# Substitutions in a minibinder against a Hymenobacter lipocalin-like protein

The target is a lipocalin-like domain-containing protein from Hymenobacter.

Target sequence: MRTLLLTVLATGLLAACTPTAPDVSPEKTGTPPADDARLFGRMWLNSHESRPNETPTYRPENYTWTTPPQRYNMPIEGGDGFRLDADGKGAYIAPGIGTGPTTHPITWQRAEPGKSVFRLHVTDNSRPDMQLEVVSVDADRLTARYLP

Starting binder sequence: SAQRERLKRMLQEAEANPNLSSTERLYLPEMKYLYRKAYIEGKITLTDKQISTMFALLEAFRQ

The two are predicted to dock like this:
């Protein structure tokens, strides 16, 4: 019955091999400094690259396309946009209805410390307050969505 | 008018729709603003392009 002791070793190996706690990608608590440098001070325009049920993709207003973008979530007129300045000011670009889009000044604050959800207030009071969740930020690509 | 009543009904339907995308939800306040200015306050007259765009968007939201 010495062979049954190998069952304990096999069980130990399965437990030790299965629950691995490797160093996973750092869990962000809010926007890290590198993401802040990429996010703030730039006008981000909806590129309509995302599929209808995906988080929208935004590109900087001066982004140079090397290939024509695939377009999803196509508005009939020009798309929305935003800029968040580090000083709590910024801009919202409202999509146009039979006209071009319009740009409006905003103030903003984080909905929670260390989170990438921003409460936007349009200071000309022409639009309701909005919440913007920034999901990812890269050098020339950002994904974000307005919460319900 | 029949057009105004149709627009009002479609706007109410869109407002109640839980399935609008993030981008679609941004169009809703824009259309409500135009409706209010034109038909409640009487301060503007909507162009044919604005009206047709509103109907096209609202029809797309039904899908």
């Amino acid at each position: 019955m010495r062979t049954l002791l190998l069952t304990v070793l096999a069980t130990g190996l399965l437990a030790a091999c299965t629950p691995t706690a490797p160093d996973v990608s750092p869990e962000k608590t809010g926007t890290p400094p590198a993401d802040d440098a990429r996010l703030f001070g730039r006008m981000w325009l909806n590129s309509h690259e995302s599929r209808p049920n995906e988080t929208p993709t935004y590109r900087p207003e001066n982004y140079t396309w090397t290939t024509p973008p695939q377009r999803y979530n196509m508005p009939i007129e020009g798309g929305d946009g935003f800029r968040l300045d580090a000083d709590g000011k910024g801009a919202y670009i409202a999509p146009g209805i039979g006209t071009g889009p319009t740009t409006h000044p905003i103030t903003w604050q984080r909905a929670e410390p260390g989170k990438s959800v921003f409460r936007l207030h349009v200071t000309d009071n022409s639009r309701p307050d909005m919440q913007l969740e920034v999901v990812s930020v890269d050098a020339d690509r950002l994904t974000a969505r307005y919460l319900p | 008018s029949a057009q105004r009543e149709r627009l009002k009904r479609m706007l109410q339907e869109a407002e109640a729709n839980p399935n609008l995308s993030s981008t679609e939800r941004l169009y809703l306040p824009e259309m409500k603003y135009l409706y209010r200015k034109a038909y409640i306050e009487g301060k503007i007259t909507l162009t044919d392009k604005q009206i047709s765009t509103m109907f096209a968007l609202l029809e797309a939201f039904r899908q």

All structures and changes in binding described here are computed predictions, and none has been checked by measurement.

## Leucine 26 to arginine

Problem: The starting design is the first parent, meaning the best design so far. Its Leu26, in helix 2, rests against the target's Asp80, Tyr92, Pro95 and Tyr146. What happens with arginine here?

Solution: The substitution is predicted to be harmful, and the parent stays. Arg26 hydrogen-bonds to Tyr92 but leaves Pro95, while the binder's Thr23 and Arg25 lose their hydrogen bonds to the target. A long, charged side chain may disturb its neighbors at this largely nonpolar site.

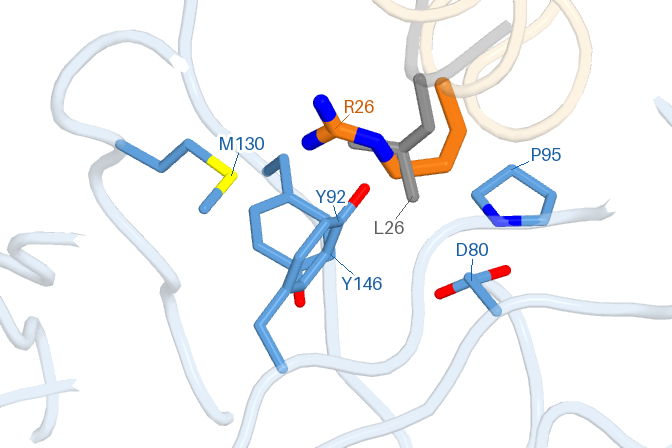
Leucine 26 to arginine, with the old side chain gray, the new one orange, and target residues including Tyr92, Pro95 and Tyr146 blue. Throughout, dashed lines are the polar contacts of just the one model drawn; the description keeps to bonds found in a majority of the models.

## Proline 29 to methionine

Problem: Binder Pro29 lies within helix 2 and touches the target's Pro128. How does a methionine mutant compare?

Solution: The modelled interface improves, and this mutant becomes the parent. Met29 keeps Pro128 and reaches target Met130, and binder Tyr33 now meets target Arg127. The added nonpolar contact could help, as could removing proline, which lacks the backbone NH that a helix uses for hydrogen bonding.

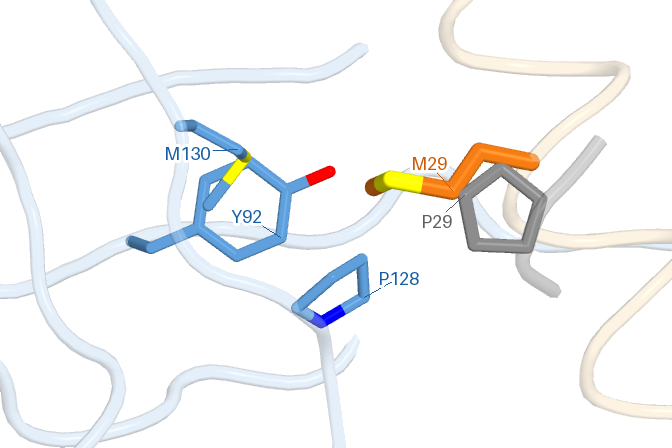
Proline 29 to methionine, beside target Tyr92, Pro128 and Met130.

## Lysine 49 to arginine

Problem: In this parent, Lys49 of helix 3 lies against the target's Gly98. Does exchanging it for arginine matter?

Solution: The change is predicted to be neutral, so Lys49 remains. Arg49 keeps Gly98 and forms a salt bridge with target Glu77. Lysine makes that same bridge in the starting design, so arginine probably offers little that is new.

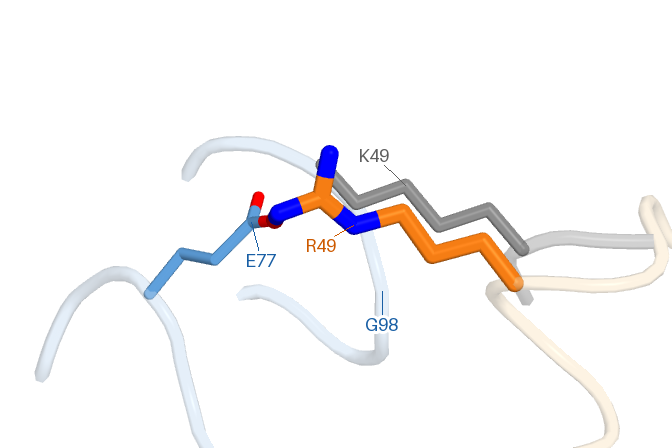
Lysine 49 to arginine, with target Glu77 and Gly98.

## Serine 21 to phenylalanine

Problem: Ser21, in the binder loop before helix 2, contacts the target's Pro52. What does phenylalanine do in its place?

Solution: The calculation has no clear preference, and the parent is kept. Phe21 touches both Pro52 and Asn53 of the target. The ring may lie too far toward the rim to bury much surface.

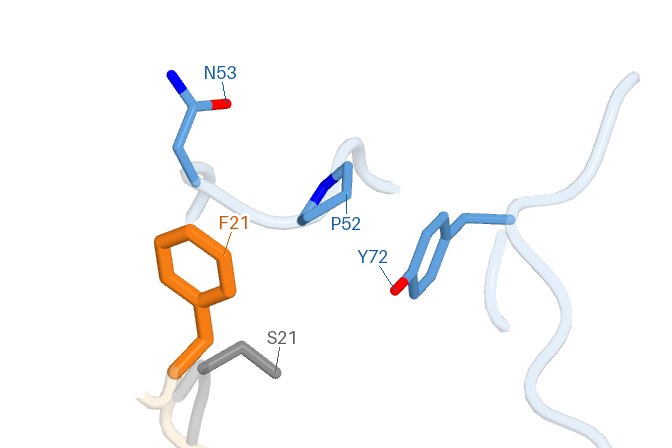
Serine 21 to phenylalanine, near target Pro52, Asn53 and Tyr72.

## Methionine 29 to serine

Problem: The parent's Met29 sits against the target's Pro128 and Met130. What follows if it becomes a small, polar serine?

Solution: The substitution is predicted to be harmless but brings no gain, so Met29 stays. Ser29 makes no lasting contact with the target. Since methionine's contacts appear dispensable, the earlier improvement probably owes more to taking proline out of the helix.

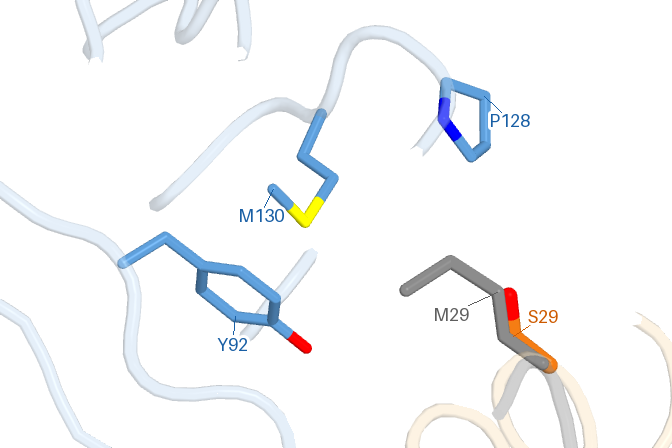
Methionine 29 to serine, with target Tyr92, Pro128 and Met130.

## Serine 21 to tyrosine

Problem: Binder Ser21 still touches the target's Pro52 from its loop. How does tyrosine, a ring with a hydroxyl group, fare?

Solution: The modelled interaction is essentially unchanged, and serine is retained. Like phenylalanine, Tyr21 meets target Pro52 and Asn53. The similar results suggest that this patch offers little reward for an aromatic side chain.

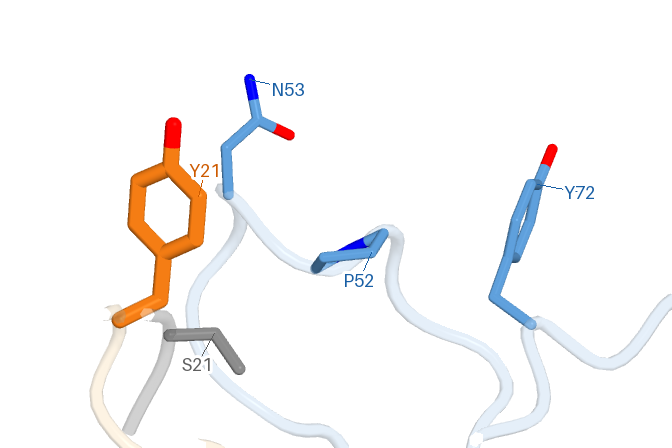
Serine 21 to tyrosine, alongside target Pro52, Asn53 and Tyr72.

## Glutamate 30 to lysine

Problem: Glu30, in the binder's helix 2, lies against the target's Ala94, Pro95 and Ile97 and forms a salt bridge with its Arg127. What is the effect of lysine?

Solution: The mutant is strongly disfavored by the calculation and is dropped. Lys30 touches Ile97 and hydrogen-bonds to the Pro95 backbone, but the salt bridge is gone, and binder Tyr33 also loses Arg127. Replacing an attraction with two nearby positive charges is the likely cause.

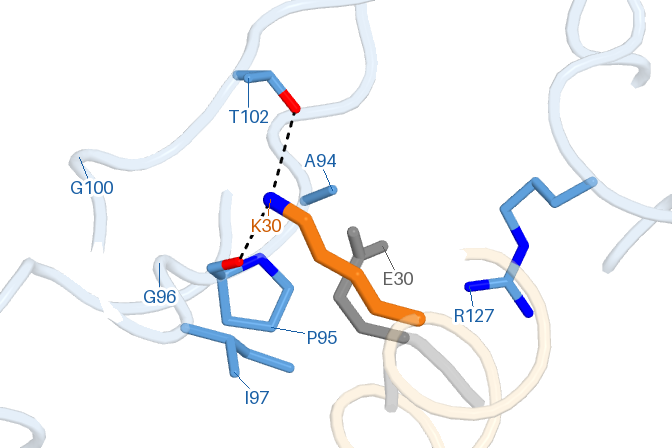
Glutamate 30 to lysine, among target residues including Pro95, Ile97 and Arg127.

## Tyrosine 27 to arginine

Problem: The parent's Tyr27, also in helix 2, contacts the target's Met74 and Pro95. How does the interface respond to arginine?

Solution: The modelled interaction gets stronger, making this mutant the new parent. Arg27 hydrogen-bonds to the backbone of target Asn73 and lies along Pro95 and Ile97. Arginine plausibly suits the site because its hydrocarbon stem can cover nonpolar residues while its tip reaches a backbone carbonyl.

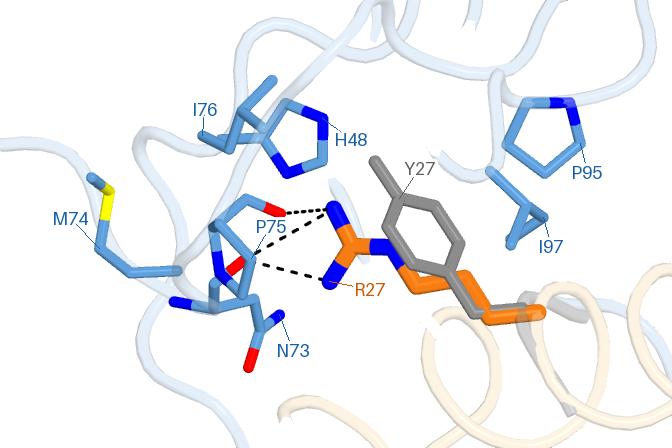
Tyrosine 27 to arginine, with target residues including Asn73, Met74, Pro95 and Ile97.

## Glutamate 30 to tryptophan

Problem: Binder Glu30 pairs with the target's Arg127 and touches Ala94, Pro95 and Ile97. What happens when tryptophan takes its place?

Solution: The substitution is predicted to be highly deleterious, and Glu30 stays. The mutant cannot be placed confidently on the target, so its contacts are unknown. Tryptophan cannot form the salt bridge, and its bulk may also be hard to accommodate.

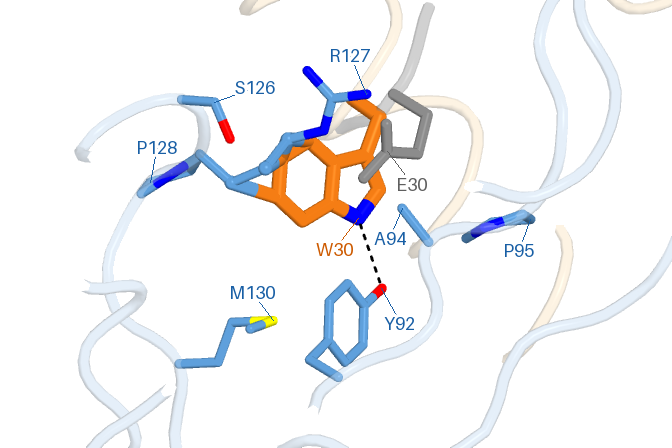
Glutamate 30 to tryptophan, with target residues including Ala94, Pro95 and Arg127.

## Methionine 54 to glutamine

Problem: Met54, in the binder's helix 3, only grazes the target's Ile97. Does a polar glutamine make a difference?

Solution: The modelled interface neither improves nor deteriorates appreciably, so the parent stands. Gln54 settles against Ile97, while binder Glu30 loses touch with target Ala94 and Pro95. Position 54 seems peripheral enough to accept either side chain.

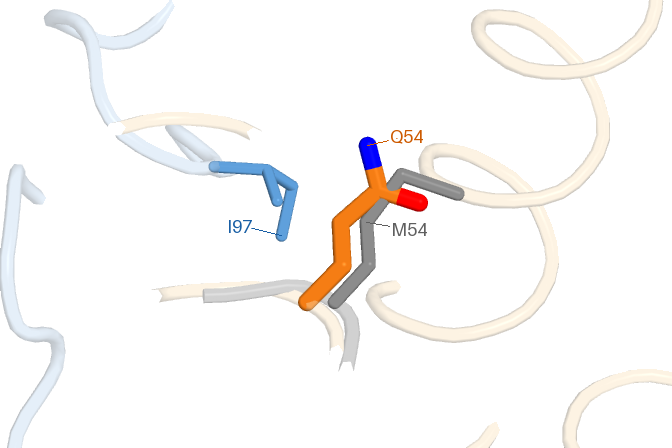
Methionine 54 to glutamine, next to target Ile97.

## Threonine 53 to tryptophan

Problem: The binder's Thr53, in helix 3, rests on the target's Ile97 and Gly98. How does the much larger tryptophan compare?

Solution: The predicted effect is neutral, and Thr53 is kept. Trp53 touches the same residues, and binder Glu30 again slips away from target Ala94 and Pro95. The ring finds no new partner, which suggests that its extra surface goes largely unused.

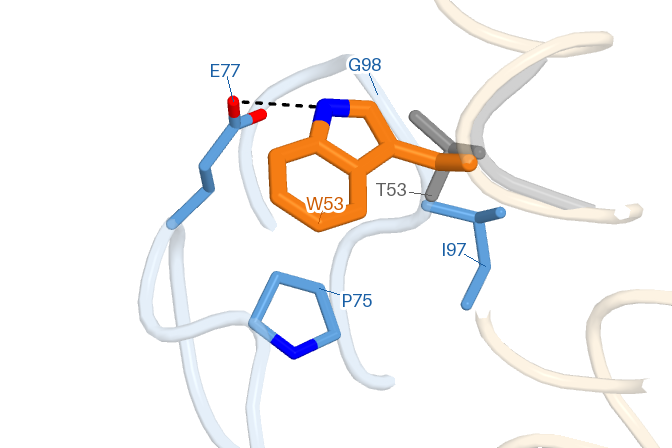
Threonine 53 to tryptophan, near target Pro75, Glu77, Ile97 and Gly98.

## Glutamine 50 to valine

Problem: Gln50 of binder helix 3 meets the target's loop at Gly98 and Thr99. What comes of a shorter, nonpolar valine?

Solution: This mutant is neither favored nor disfavored by the calculation, leaving the parent in place. Val50 keeps Gly98 but no longer reaches Thr99, so that contact probably contributes little.

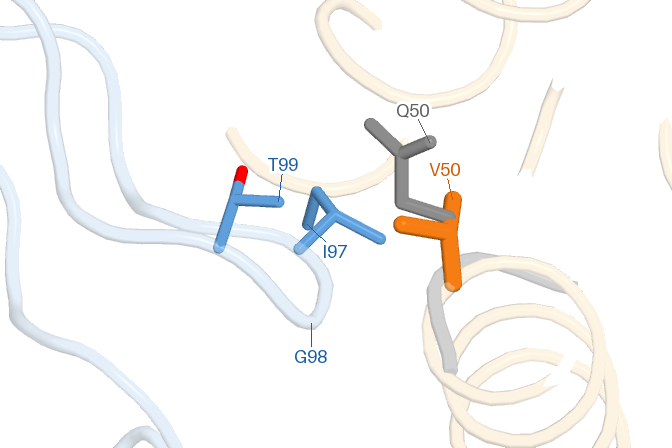
Glutamine 50 to valine, beside target Ile97, Gly98 and Thr99.

## Lysine 49 to arginine, alongside Arg27

Problem: In the current parent, Lys49 touches the target's Gly98 and forms a salt bridge with its Glu77. How does arginine fare in this setting?

Solution: Once more the substitution is predicted to be neutral, and lysine remains. Arg49 reproduces both the bridge and the Gly98 contact. The two positive side chains appear interchangeable here.

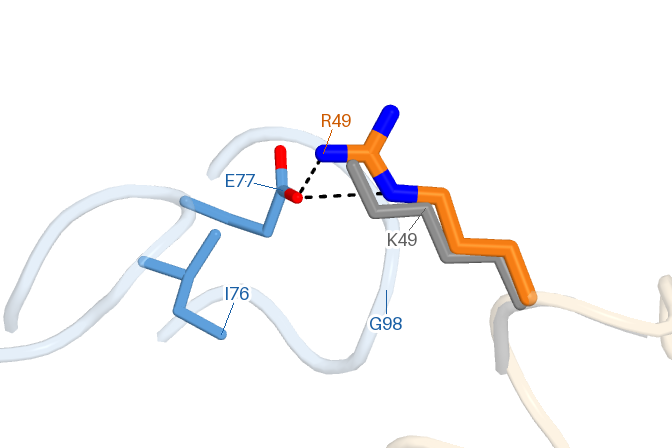
Lysine 49 to arginine, with target Ile76, Glu77 and Gly98.

## Glutamate 30 to phenylalanine

Problem: Besides its salt bridge to target Arg127, binder Glu30 contacts the nonpolar Ala94, Pro95 and Ile97. What does phenylalanine do among them?

Solution: The modelled interface deteriorates sharply, and the mutant is set aside. No reliable binding arrangement emerges, so no new contacts can be described. Lysine, tryptophan and phenylalanine all remove the negative charge facing Arg127, the simplest shared explanation, although all are also larger than glutamate.

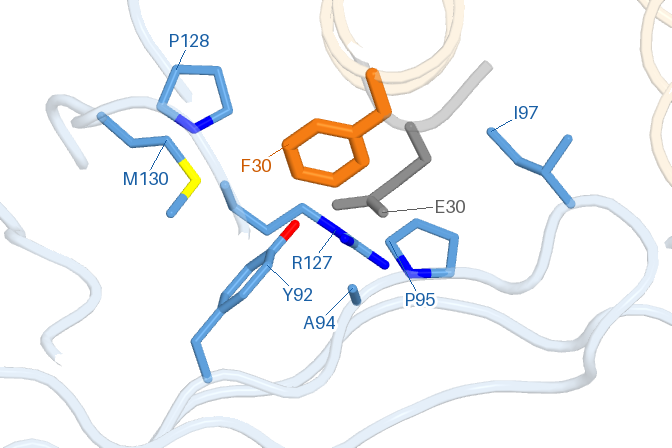
Glutamate 30 to phenylalanine, among target residues including Pro95, Ile97 and Arg127.

## Arginine 25 to aspartate

Problem: Arg25, in the binder's helix 2, hydrogen-bonds to the backbone of target Tyr146 and lies against Pro148. What is the effect of aspartate?

Solution: The change is predicted to be very harmful, so Arg25 stays. The mutant's position on the target is too uncertain to assign contacts. A short, negative side chain may cover Pro148 poorly and sit unfavorably near the backbone carbonyls there.

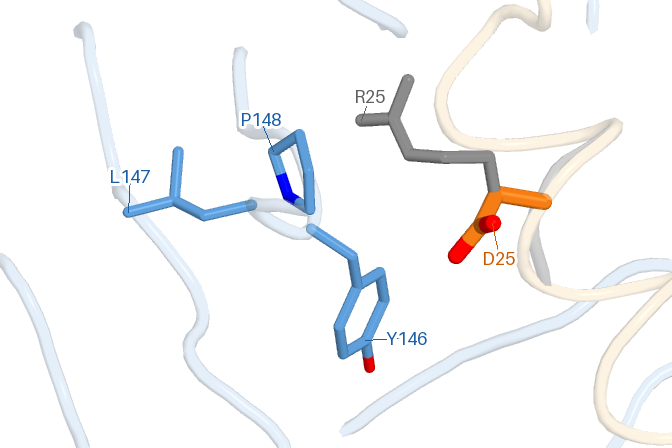
Arginine 25 to aspartate, with the mutant laid onto the parent's pose beside target Tyr146, Leu147 and Pro148.

## Leucine 26 to arginine, alongside Arg27 and Met29

Problem: Binder Leu26 still contacts the target's Asp80, Tyr92, Pro95 and Tyr146. How does arginine behave here in the current parent?

Solution: This time the substitution is predicted to be neutral, and Leu26 is kept. Arg26 retains all of leucine's partners. Binder Arg25 loses its hold on target Tyr146 and Pro148, while Arg27 gains a hydrogen bond to the target's Met74 backbone. That bond and the preserved Pro95 contact may explain why arginine is tolerated now but not in the starting design.

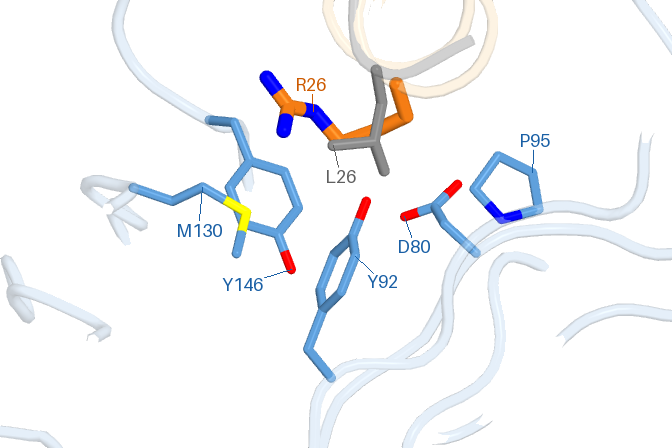
Leucine 26 to arginine, with target Asp80, Tyr92, Pro95, Met130 and Tyr146.

## Arginine 25 to isoleucine

Problem: The parent's Arg25 hydrogen-bonds to the target's Tyr146 backbone and touches Pro148. What happens with nonpolar isoleucine?

Solution: The modelled interaction stays about as strong, and the parent is unchanged. Ile25 keeps Pro148 but makes no bond to Tyr146, and binder Thr23 loses its hydrogen bond to target Asn46. Arginine's charge and bond thus seem dispensable, so aspartate's penalty more likely reflects its negative charge or poor packing.

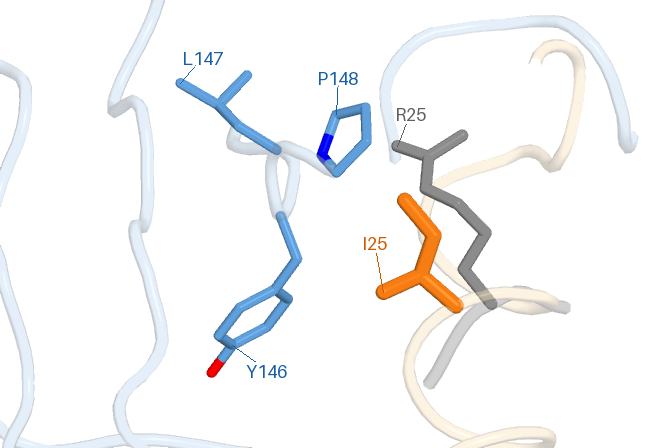
Arginine 25 to isoleucine, next to target Tyr146, Leu147 and Pro148.

## The resulting design

The best design carries two substitutions, proline 29 to methionine and tyrosine 27 to arginine. It is predicted to bind far better than the starting design, and its interface is modelled with confidence.

Final binder sequence: SAQRERLKRMLQEAEANPNLSSTERLRLMEMKYLYRKAYIEGKITLTDKQISTMFALLEAFRQ

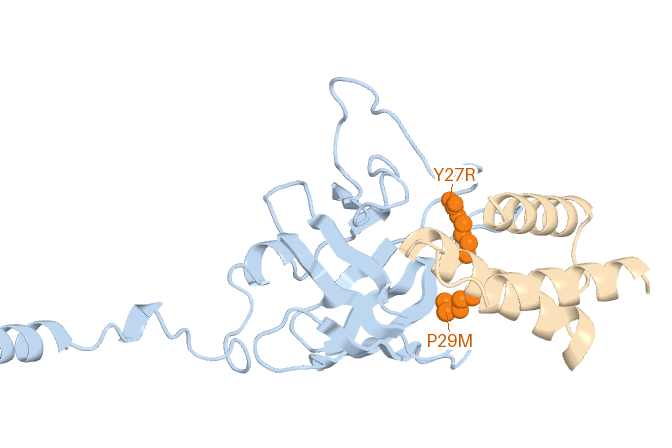
The final complex, with the target pale blue, the binder pale orange, and the side chains that differ from the start as orange spheres.

## What this target wants from a binder

The predictions favor an interface carried by binder helix 2. Position 30 is the most sensitive, calling for glutamate opposite target Arg127. Arginine is preferred to tyrosine at 27, where it covers target Pro95 and Ile97 and bonds to the Asn73 backbone. Leucine is the safer choice at 26, against target Tyr92, Pro95 and Tyr146. Position 25 accepts arginine or isoleucine against target Pro148, and 29 accepts methionine or serine.

Binder Ser22 and Thr23 hydrogen-bond to the target's Tyr146 backbone and Asn46, and binder Met31 and Leu34 cover target Ile97, though none of these is varied. Lysine and arginine serve equally at 49, near target Glu77, and the substitutions tried at 21, 50, 53 and 54 make little predicted difference.

The calculations argue against lysine or large aromatic residues at 30, aspartate at 25, and proline at 29.